# Nanobody substitutions against a Cyanovirin-N domain-containing protein

Target, Cyanovirin-N domain-containing protein: MQPPNMSFRQSASNIRVDDGHILRASIKNDDGDWVDSEIDLNTFIGNNNGRFEWGGENYSHSAEDISFRMEGENEETPVLRARLRDVDGNPHDADINLDERVGNDNGNFVFGEH

Starting nanobody binder, numbered sequentially: QVQLVESGGGVVQPGRSLRLSCAASGFTGRVPLSGWYRQAPGKQRELVASILERSGSPYYADSVKGRFTISRDNSKNTMYLQMNSLKPEDTAVYYCAKLYLSVGGRFERVWGQGTQVTVSS

Predicted starting complex, target first:
């Protein structure tokens, strides 16, 4: 009863967020071939009053200084960071761990729960 | 072939309640996220509430927190929005939507036709 996707870090290389919302990487599929894959994070990540929130949308439309890096002592955590404007327009530093809901299914990024 | 049908809209006085329903059919692929959106005249469509399909964890826009509740009945393939303490600013066409894995591996948001909610004295 294991989920079909794995942590995308384990099967992915050249991981980046382009244009502030397009997650891209080369991902290994079930055949062992590396394929380029992308997923639009604006589809399922939002800005809720200055905080990232799964299940929202279009976080990048009210964000500044969007960045992405592999973080942690072993660079194992794919962290998206930005300054998100709250309902009054004031920016707040925010971060979200993409590995919480983004995975790899046969060379394709997928969104869902582990 | 996938289809979403909203119902339950109407005209009500401020402070009253409505319950919207969204019946789903034809979804054979992954749907990780479902939600309710609304569009008032002259405004862009905005997300009101959503629910992660596997866990049932909800999300609410700040403007509706504490007043609206999203829920579902998986045995009926139906999602609900309970709207309490309605205000004139809640007046909008309400749409249900599901994030669906389409051909080519991309998620797309599938929309219903909408149901009108009007809150006025």
């Amino acid at each position: 009863m294991q989920p079909p996707n794995m942590s995308f870090r384990q099967s992915a290389s050249n991981i980046r967020v382009d244009d502030g919302h397009i997650l891209r990487a080369s991902i290994k599929n079930d055949d062992g071939d590396w394929v380029d894959s992308e997923i639009d994070l604006n589809t399922f990540i939002g800005n809720n009053n200055g905080r990232f929130e799964w299940g929202g949308e279009n976080y990048s439309h009210s964000a500044e200084d969007i960045s992405f890096r592999m973080e942690g002592e072993n660079e194992e955590t794919p962290v998206l960071r930005a300054r998100l404007r709250d309902v009054d327009g004031n920016p707040h530093d925010a971060d979200i761990n993409l590995d919480e809901r983004v995975g790899n299914d046969n060379g394709n990024f997928v969104f869902g729960e582990h | 072939q996938v289809q979403l049908v909203e119902s339950g809209g109407g005209v009500v006085q401020p402070g009253r309640s409505l319950r919207l329903s969204c019946a789903a059919s034809g979804f054979t692929g992954r749907v990780p996220l479902s939600g309710w959106y609304r569009q008032a005249p002259g405004k862009q469509r905005e997300l009101v509430a959503s629910i992660l399909e596997r866990s049932g964890s909800p999300y609410y826009a700040d403007s509706v927190k504490g007043r609206f509740t999203i829920s579902r009945d998986n045995s009926k393939n139906t999602m609900y929005l309970q709207m309490n303490s309605l205000k004139p600013e809640d007046t909008a066409v309400y749409y249900c939507a599901k994030l669906y894995l389409s051909v080519g591996g991309r998620f797309e948001r599938v929309w219903g036709q909408g149901t009108q909610v009007t809150v006025s004295s």

All structures and binding outcomes here are predictions from computed models, not measurements.

## Round 1

How does the starting binder fare with Pro58Ala + Phe107Asn?

Result: The pair comes out ahead in the prediction and becomes the current lead. In the binder's CDR3, Asn107 keeps phenylalanine's packing against target Val110 and Phe111 and adds a hydrogen bond to the Phe111 backbone. An amide suits such an accessible strand. In CDR2, Ala58 grazes target Glu53, where proline had no steady contact. The new bond plausibly helps, but neither substitution is tested alone.

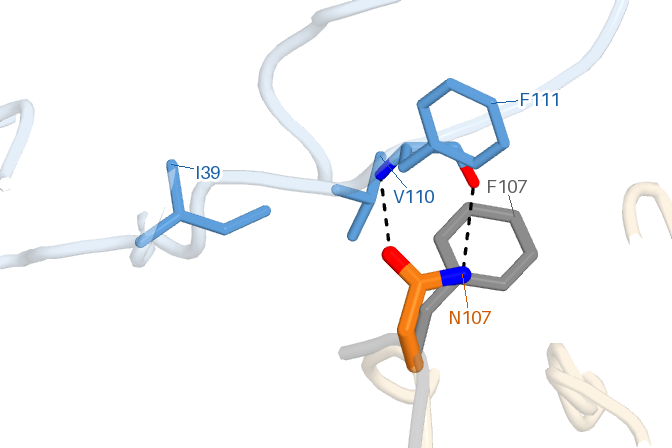
Phe107Asn near target Ile39, Val110 and Phe111 (blue), with the old side chain (gray) overlaid on the pose of the new one (orange). In every panel, a dashed line is a polar contact in that particular model; the text counts only contacts that most of the models share.

## Round 2

What does Leu52Lys do in the binder's CDR2?

Result: It is predicted to weaken binding greatly. Leu52 rests against target Trp54 and Phe111, whereas the lysine variant cannot be placed reliably. A charged group is probably costly to bury beside these aromatic rings.

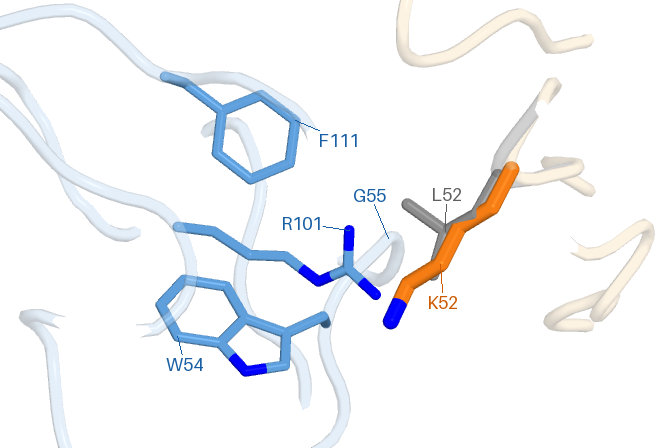
Leu52Lys overlaid on the earlier pose, near target Trp54, Arg101 and Phe111.

## Round 3

How much does Asn107Asp, a change of charge at similar size, matter in CDR3?

Result: The variant falls far behind in the prediction. Binder Asn107 hydrogen-bonds to the target's Phe111 backbone, and no dependable pose emerges with aspartate. Aspartate lacks the amide's hydrogen-bond donor, so it may leave a backbone carbonyl unpartnered while bringing charge against nonpolar side chains.

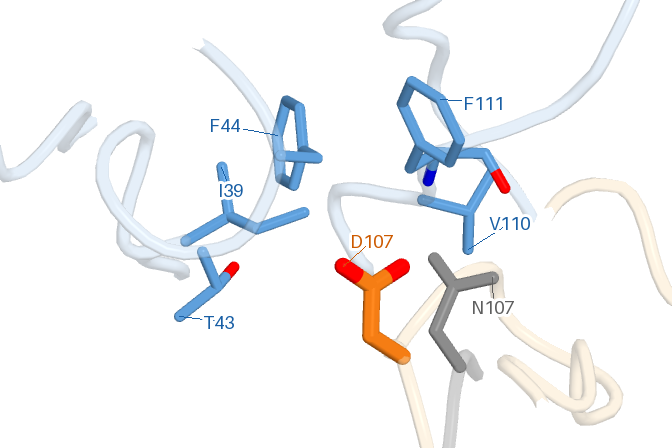
Asn107Asp on the earlier pose, beside target Ile39, Val110 and Phe111.

## Round 4

What follows from Gly104Ser + Asn107Leu, both in CDR3?

Result: Together they are predicted to destabilize the complex severely, leaving its geometry uncertain. Binder Gly104 only brushes target Asp105, while Asn107 bonds to the target backbone as a leucine side chain cannot. That makes position 107 the likelier cause, although losing glycine could also strain the loop.

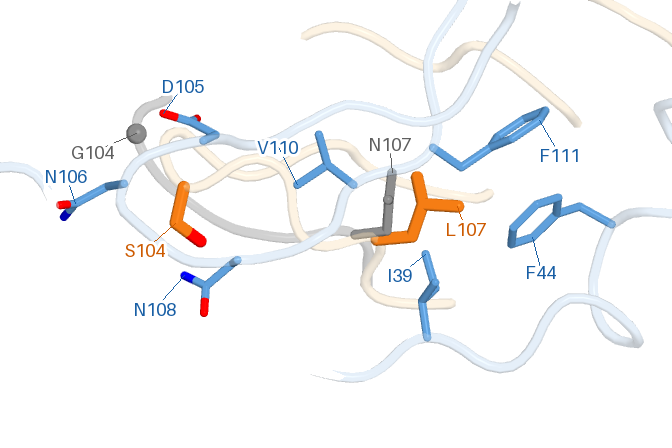
Gly104Ser + Asn107Leu on the earlier pose, with target Asp105, Val110 and Phe111.

## Round 5

Where does Leu33Glu + Tyr59Phe stand against the current lead?

Result: It comes out far behind in the prediction, with no trustworthy pose. Leu33 in CDR1 touches target Gly55 and Phe111, and Tyr59 in CDR2 lies against target Glu53, Gly55 and Gly56. Burying glutamate beside an aromatic ring seems more disruptive than removing a hydroxyl, but the two effects are not separated.

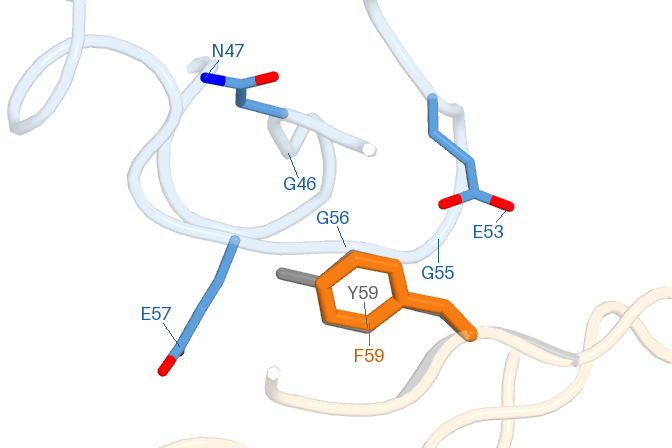
Tyr59Phe overlaid on the earlier pose, near target Glu53, Gly55 and Gly56.

## Round 6

How does the complex respond to Arg54Gln + Tyr59Val in CDR2?

Result: Binding is predicted to weaken sharply. Binder Arg54 packs against target Glu113 and hydrogen-bonds to it through its own backbone. Glutamine removes a positive charge near that acid, and valine probably covers less of the target's Gly55 loop than tyrosine does. The variant's own contacts are too uncertain to assign blame.

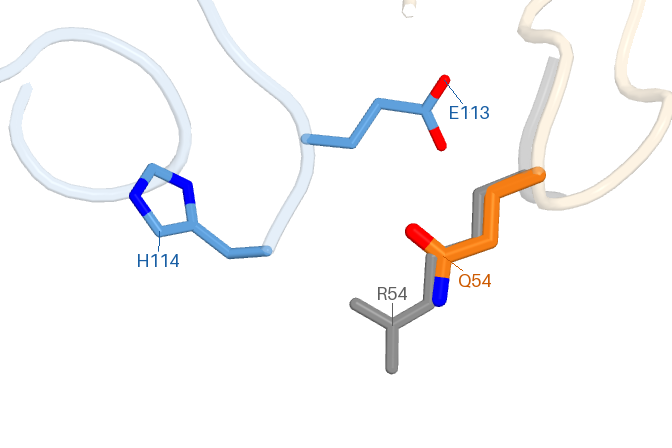
Arg54Gln on the earlier pose, beside target Glu113 and His114.

## Round 7

What happens when CDR1 and CDR3 change together, through Pro32Leu + Asn107Leu?

Result: This pair is predicted to destabilize the complex greatly, and no convincing arrangement emerges. In the current lead, Pro32 touches target Phe111 and Gly112. As in round 4, leucine at binder position 107 gives up the amide that bonds to the target backbone. That suggests a shared cause, though this round alone cannot separate the substitutions.

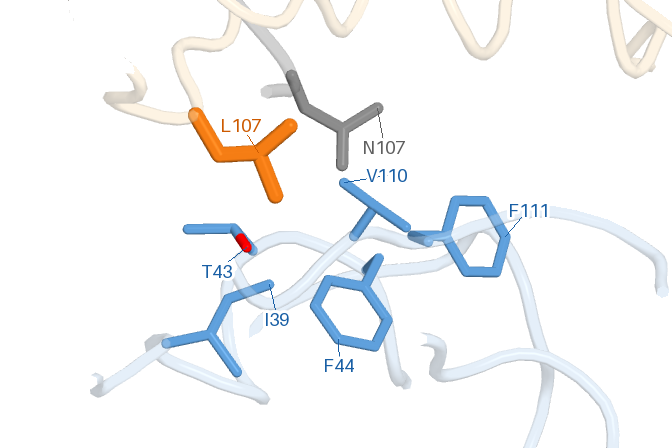
Asn107Leu with target Ile39, Phe44, Val110 and Phe111.

## Round 8

What is the effect of two aromatic substitutions in CDR3, Asn107Phe + Arg109Tyr?

Result: The design lands far behind in the prediction, without a settled pose. Binder Asn107 and Arg109 hydrogen-bond to the target backbone at Phe111 and Thr43, respectively. Phe107 is accommodated in the starting design, so the damage may come from Tyr109 or from disturbing both anchors at once.

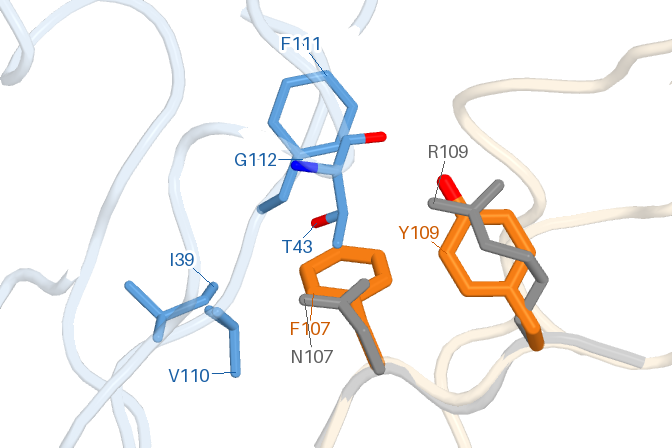
Asn107Phe + Arg109Tyr on the earlier pose, near target Thr43, Val110 and Phe111.

## Round 9

How does the binder fare with Pro32Gly + Leu52Asn?

Result: These substitutions are predicted to weaken binding substantially. Both original residues touch target Phe111, and the variant has no reliable placement. Glycine removes packing surface and may loosen CDR1, while asparagine makes a nonpolar CDR2 contact polar. Either could leave the target's ring poorly covered.

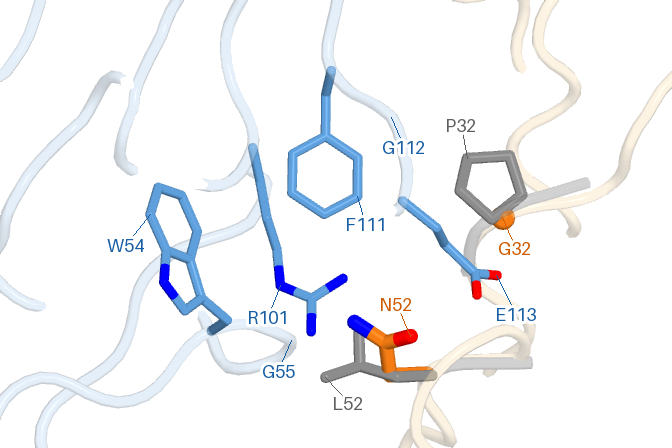
Pro32Gly + Leu52Asn on the earlier pose, with target Trp54, Phe111 and Gly112.

## Round 10

Which way does Ser50Asp + Arg106Lys move the prediction?

Result: The variant comes out far behind, and its modelled position is doubtful. Ser50 in CDR2 hydrogen-bonds to the target's Gly55 backbone, and Arg106 in CDR3 to target Asn108. Aspartate cannot donate a bond as serine can and may be repelled by this acidic region, while lysine may not reproduce arginine's bonding geometry.

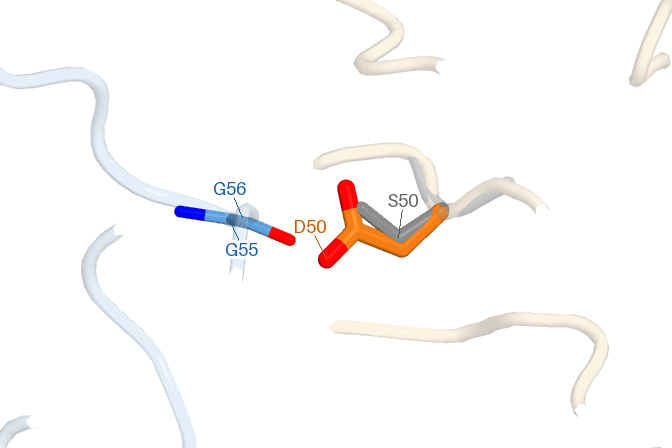
Ser50Asp overlaid on the earlier pose, beside target Gly55 and Gly56.

## Round 11

What does Pro32Leu do on its own in CDR1?

Result: It is predicted to strengthen binding greatly, and this design becomes the current lead. Where proline touches target Phe111 and Gly112, leucine packs against Val110 and Phe111, plausibly a better match for this hydrophobic strand.

The pose also shifts. Binder Arg30 and Arg45 gain salt bridges to target Asp105 and Glu57, respectively, and binder Tyr37 bonds to the target's Gly55 backbone. Binder Leu33 and Leu47 lose some contact with that loop. The round 7 variant differs from this one only by Asn107Leu, which singles out that substitution as the liability there.

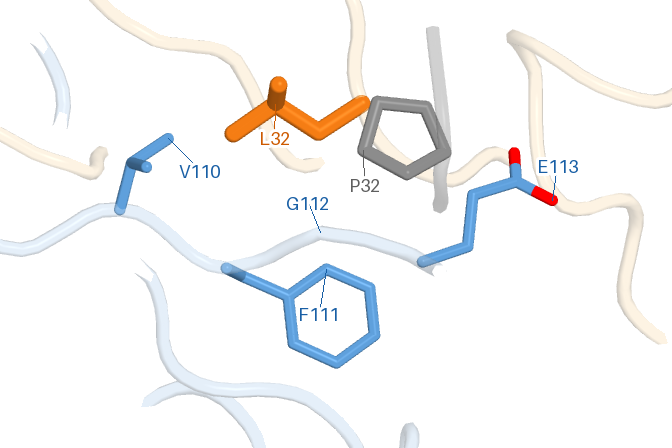
Pro32Leu with target Val110, Phe111, Gly112 and Glu113.

## Round 12

How does the current lead respond to Arg109Pro in CDR3?

Result: Proline is predicted to destabilize the complex markedly. Binder Arg109 hydrogen-bonds to the backbone of target Thr43 and Gly55, linking a helix and a loop. Proline cannot supply these bonds and may distort CDR3, which could explain why no credible pose appears.

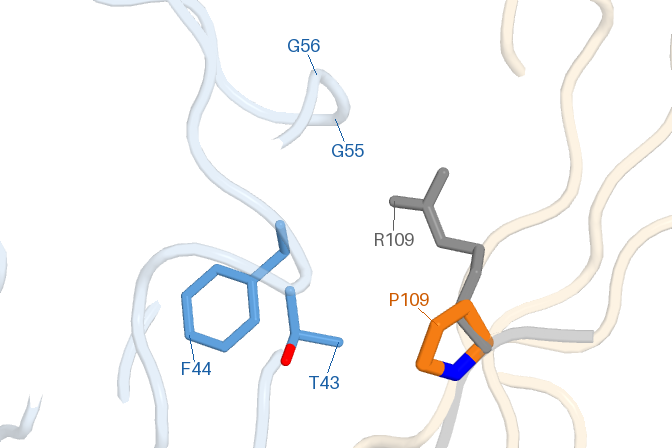
Arg109Pro on the earlier pose, near target Thr43, Phe44 and Gly55.

## Round 13

What comes of Leu32Phe + Arg54Ser in the binder?

Result: The pair ends up far behind in the prediction, with unresolved contacts. A rigid ring may not fit where Leu32 meets target Val110 and Phe111. Serine could keep Arg54's backbone bond to target Glu113 but offers less packing and no complementary charge. Either substitution could be responsible.

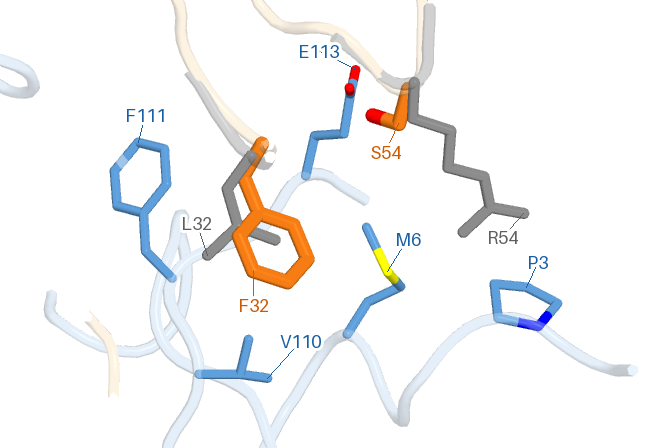
Leu32Phe + Arg54Ser on the earlier pose, with target Val110, Phe111 and Glu113.

## Round 14

How does Leu52His + Leu101Lys compare with the current lead?

Result: It is predicted to weaken binding considerably and yields no clear docking arrangement. Binder Leu52 now contacts target Phe111 and Glu113, while Leu101 in CDR3 contacts target Asp105 and Val110. Although each site includes an acid, any polar pairing seems insufficient to replace the leucines' hydrophobic packing.

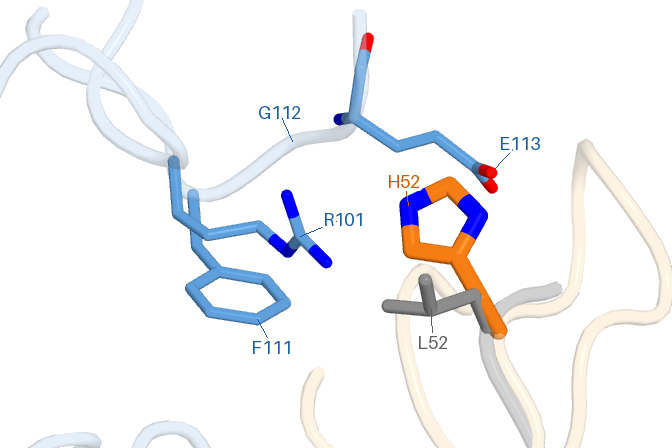
Leu52His overlaid on the earlier pose, near target Arg101, Phe111 and Glu113.

## Round 15

What do two nonpolar substitutions, Leu52Phe + Asn107Val, do for the binder?

Result: They put it far behind in the prediction. Phe52 keeps leucine's partners and also reaches target Arg101 and Gly112. Val107, however, retains only target Ile39, losing contact with Val110 and the backbone bonds to Phe109 and Phe111. Binder Leu32 also loses its packing on that strand. Broader contact at one position apparently fails to offset these losses.

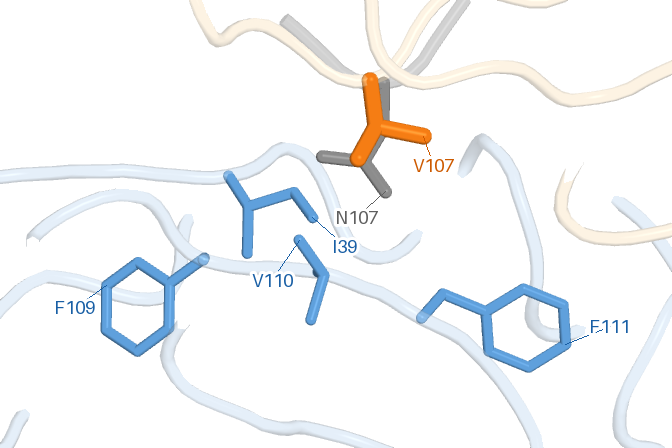
Asn107Val with target Ile39, Phe109, Val110 and Phe111.

## Round 16

What is the effect of Arg30Tyr in CDR1?

Result: This single substitution is predicted to destabilize the complex severely. Binder Arg30 forms a salt bridge with target Asp105, which neutral tyrosine cannot preserve. The variant finds no well-defined pose, suggesting that the charge pair helps position the binder.

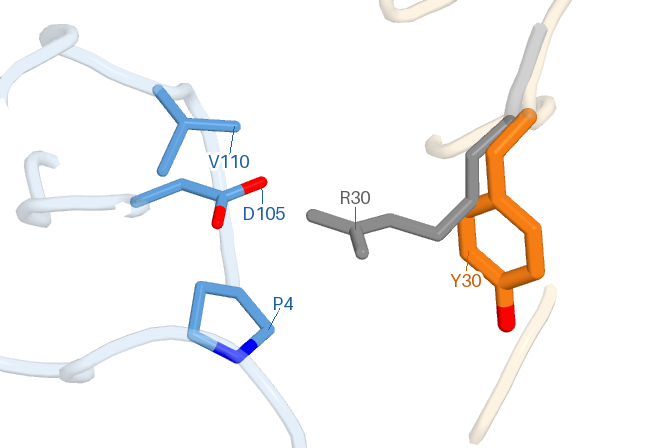
Arg30Tyr on the earlier pose, beside target Pro4, Asp105 and Val110.

## Round 17

Where does the binder stand with Arg30Leu + Leu101Val?

Result: It comes out far behind in the prediction, its placement uncertain. Leucine at position 30 removes the charge that pairs with target Asp105, echoing round 16. The shorter Val101 may also lose reach toward target Asp105 and Val110, though its share is unknown.

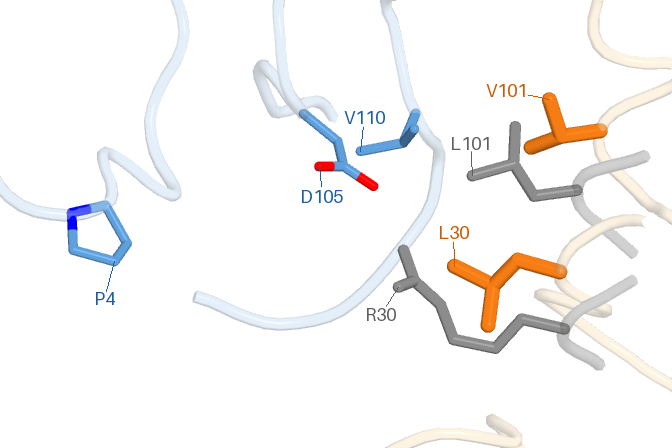
Arg30Leu + Leu101Val with target Pro4, Asp105 and Val110.

## Round 18

How does the binder fare with Leu32Met + Leu99Asp?

Result: Binding is predicted to weaken greatly, and the modelled complex is unreliable. Leu99 in CDR3 sits against target Phe44 and Phe111, probably a poor setting for a carboxylate. Methionine keeps binder position 32 nonpolar beside target Val110 and looks milder, but it is not tested separately.

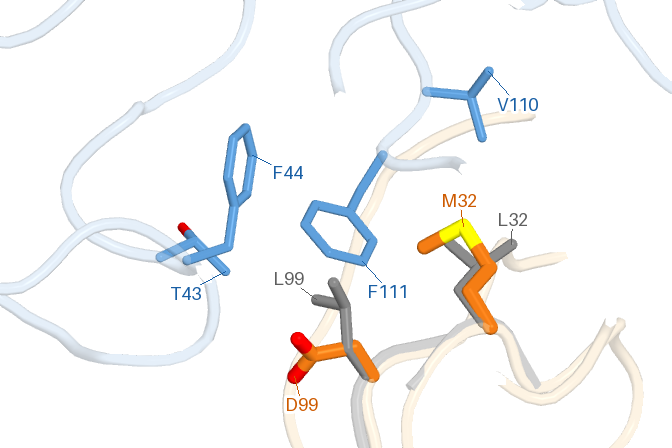
Leu32Met + Leu99Asp on the earlier pose, near target Phe44, Val110 and Phe111.

## What this target wants from a binder

The best design is that of round 11, carrying Pro32Leu + Pro58Ala + Phe107Asn. It comes out far ahead of the start in the prediction, with a confidently modelled interface.

Final binder: QVQLVESGGGVVQPGRSLRLSCAASGFTGRVLLSGWYRQAPGKQRELVASILERSGSAYYADSVKGRFTISRDNSKNTMYLQMNSLKPEDTAVYYCAKLYLSVGGRNERVWGQGTQVTVSS

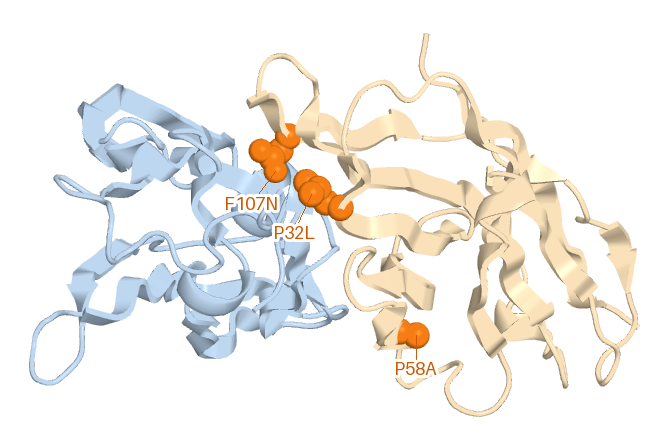
The whole final complex, with the target pale blue, the binder pale orange and side chains that differ from the start as orange spheres.

The predictions favor hydrophobic cover around target Val110 and Phe111, supplied by binder leucines 32, 33, 52, 99 and 101. Within that patch they favor asparagine at binder position 107, whose neutral amide bonds to the target strand's backbone. Around it, they favor binder Arg30 opposite target Asp105 and binder Arg109 reaching the target backbone at Thr43 and Gly55. Binder Arg45, Arg54 and Tyr59 meet target Glu57, Glu113 and Glu53, respectively, though their individual contributions are untested.

The predictions disfavor charge among the leucines, an acidic or purely nonpolar side chain at binder position 107, and loss of the interactions made by Arg30 or Arg109. The evidence is clearest at binder positions 30, 32, 52, 107 and 109, where single substitutions isolate the effect.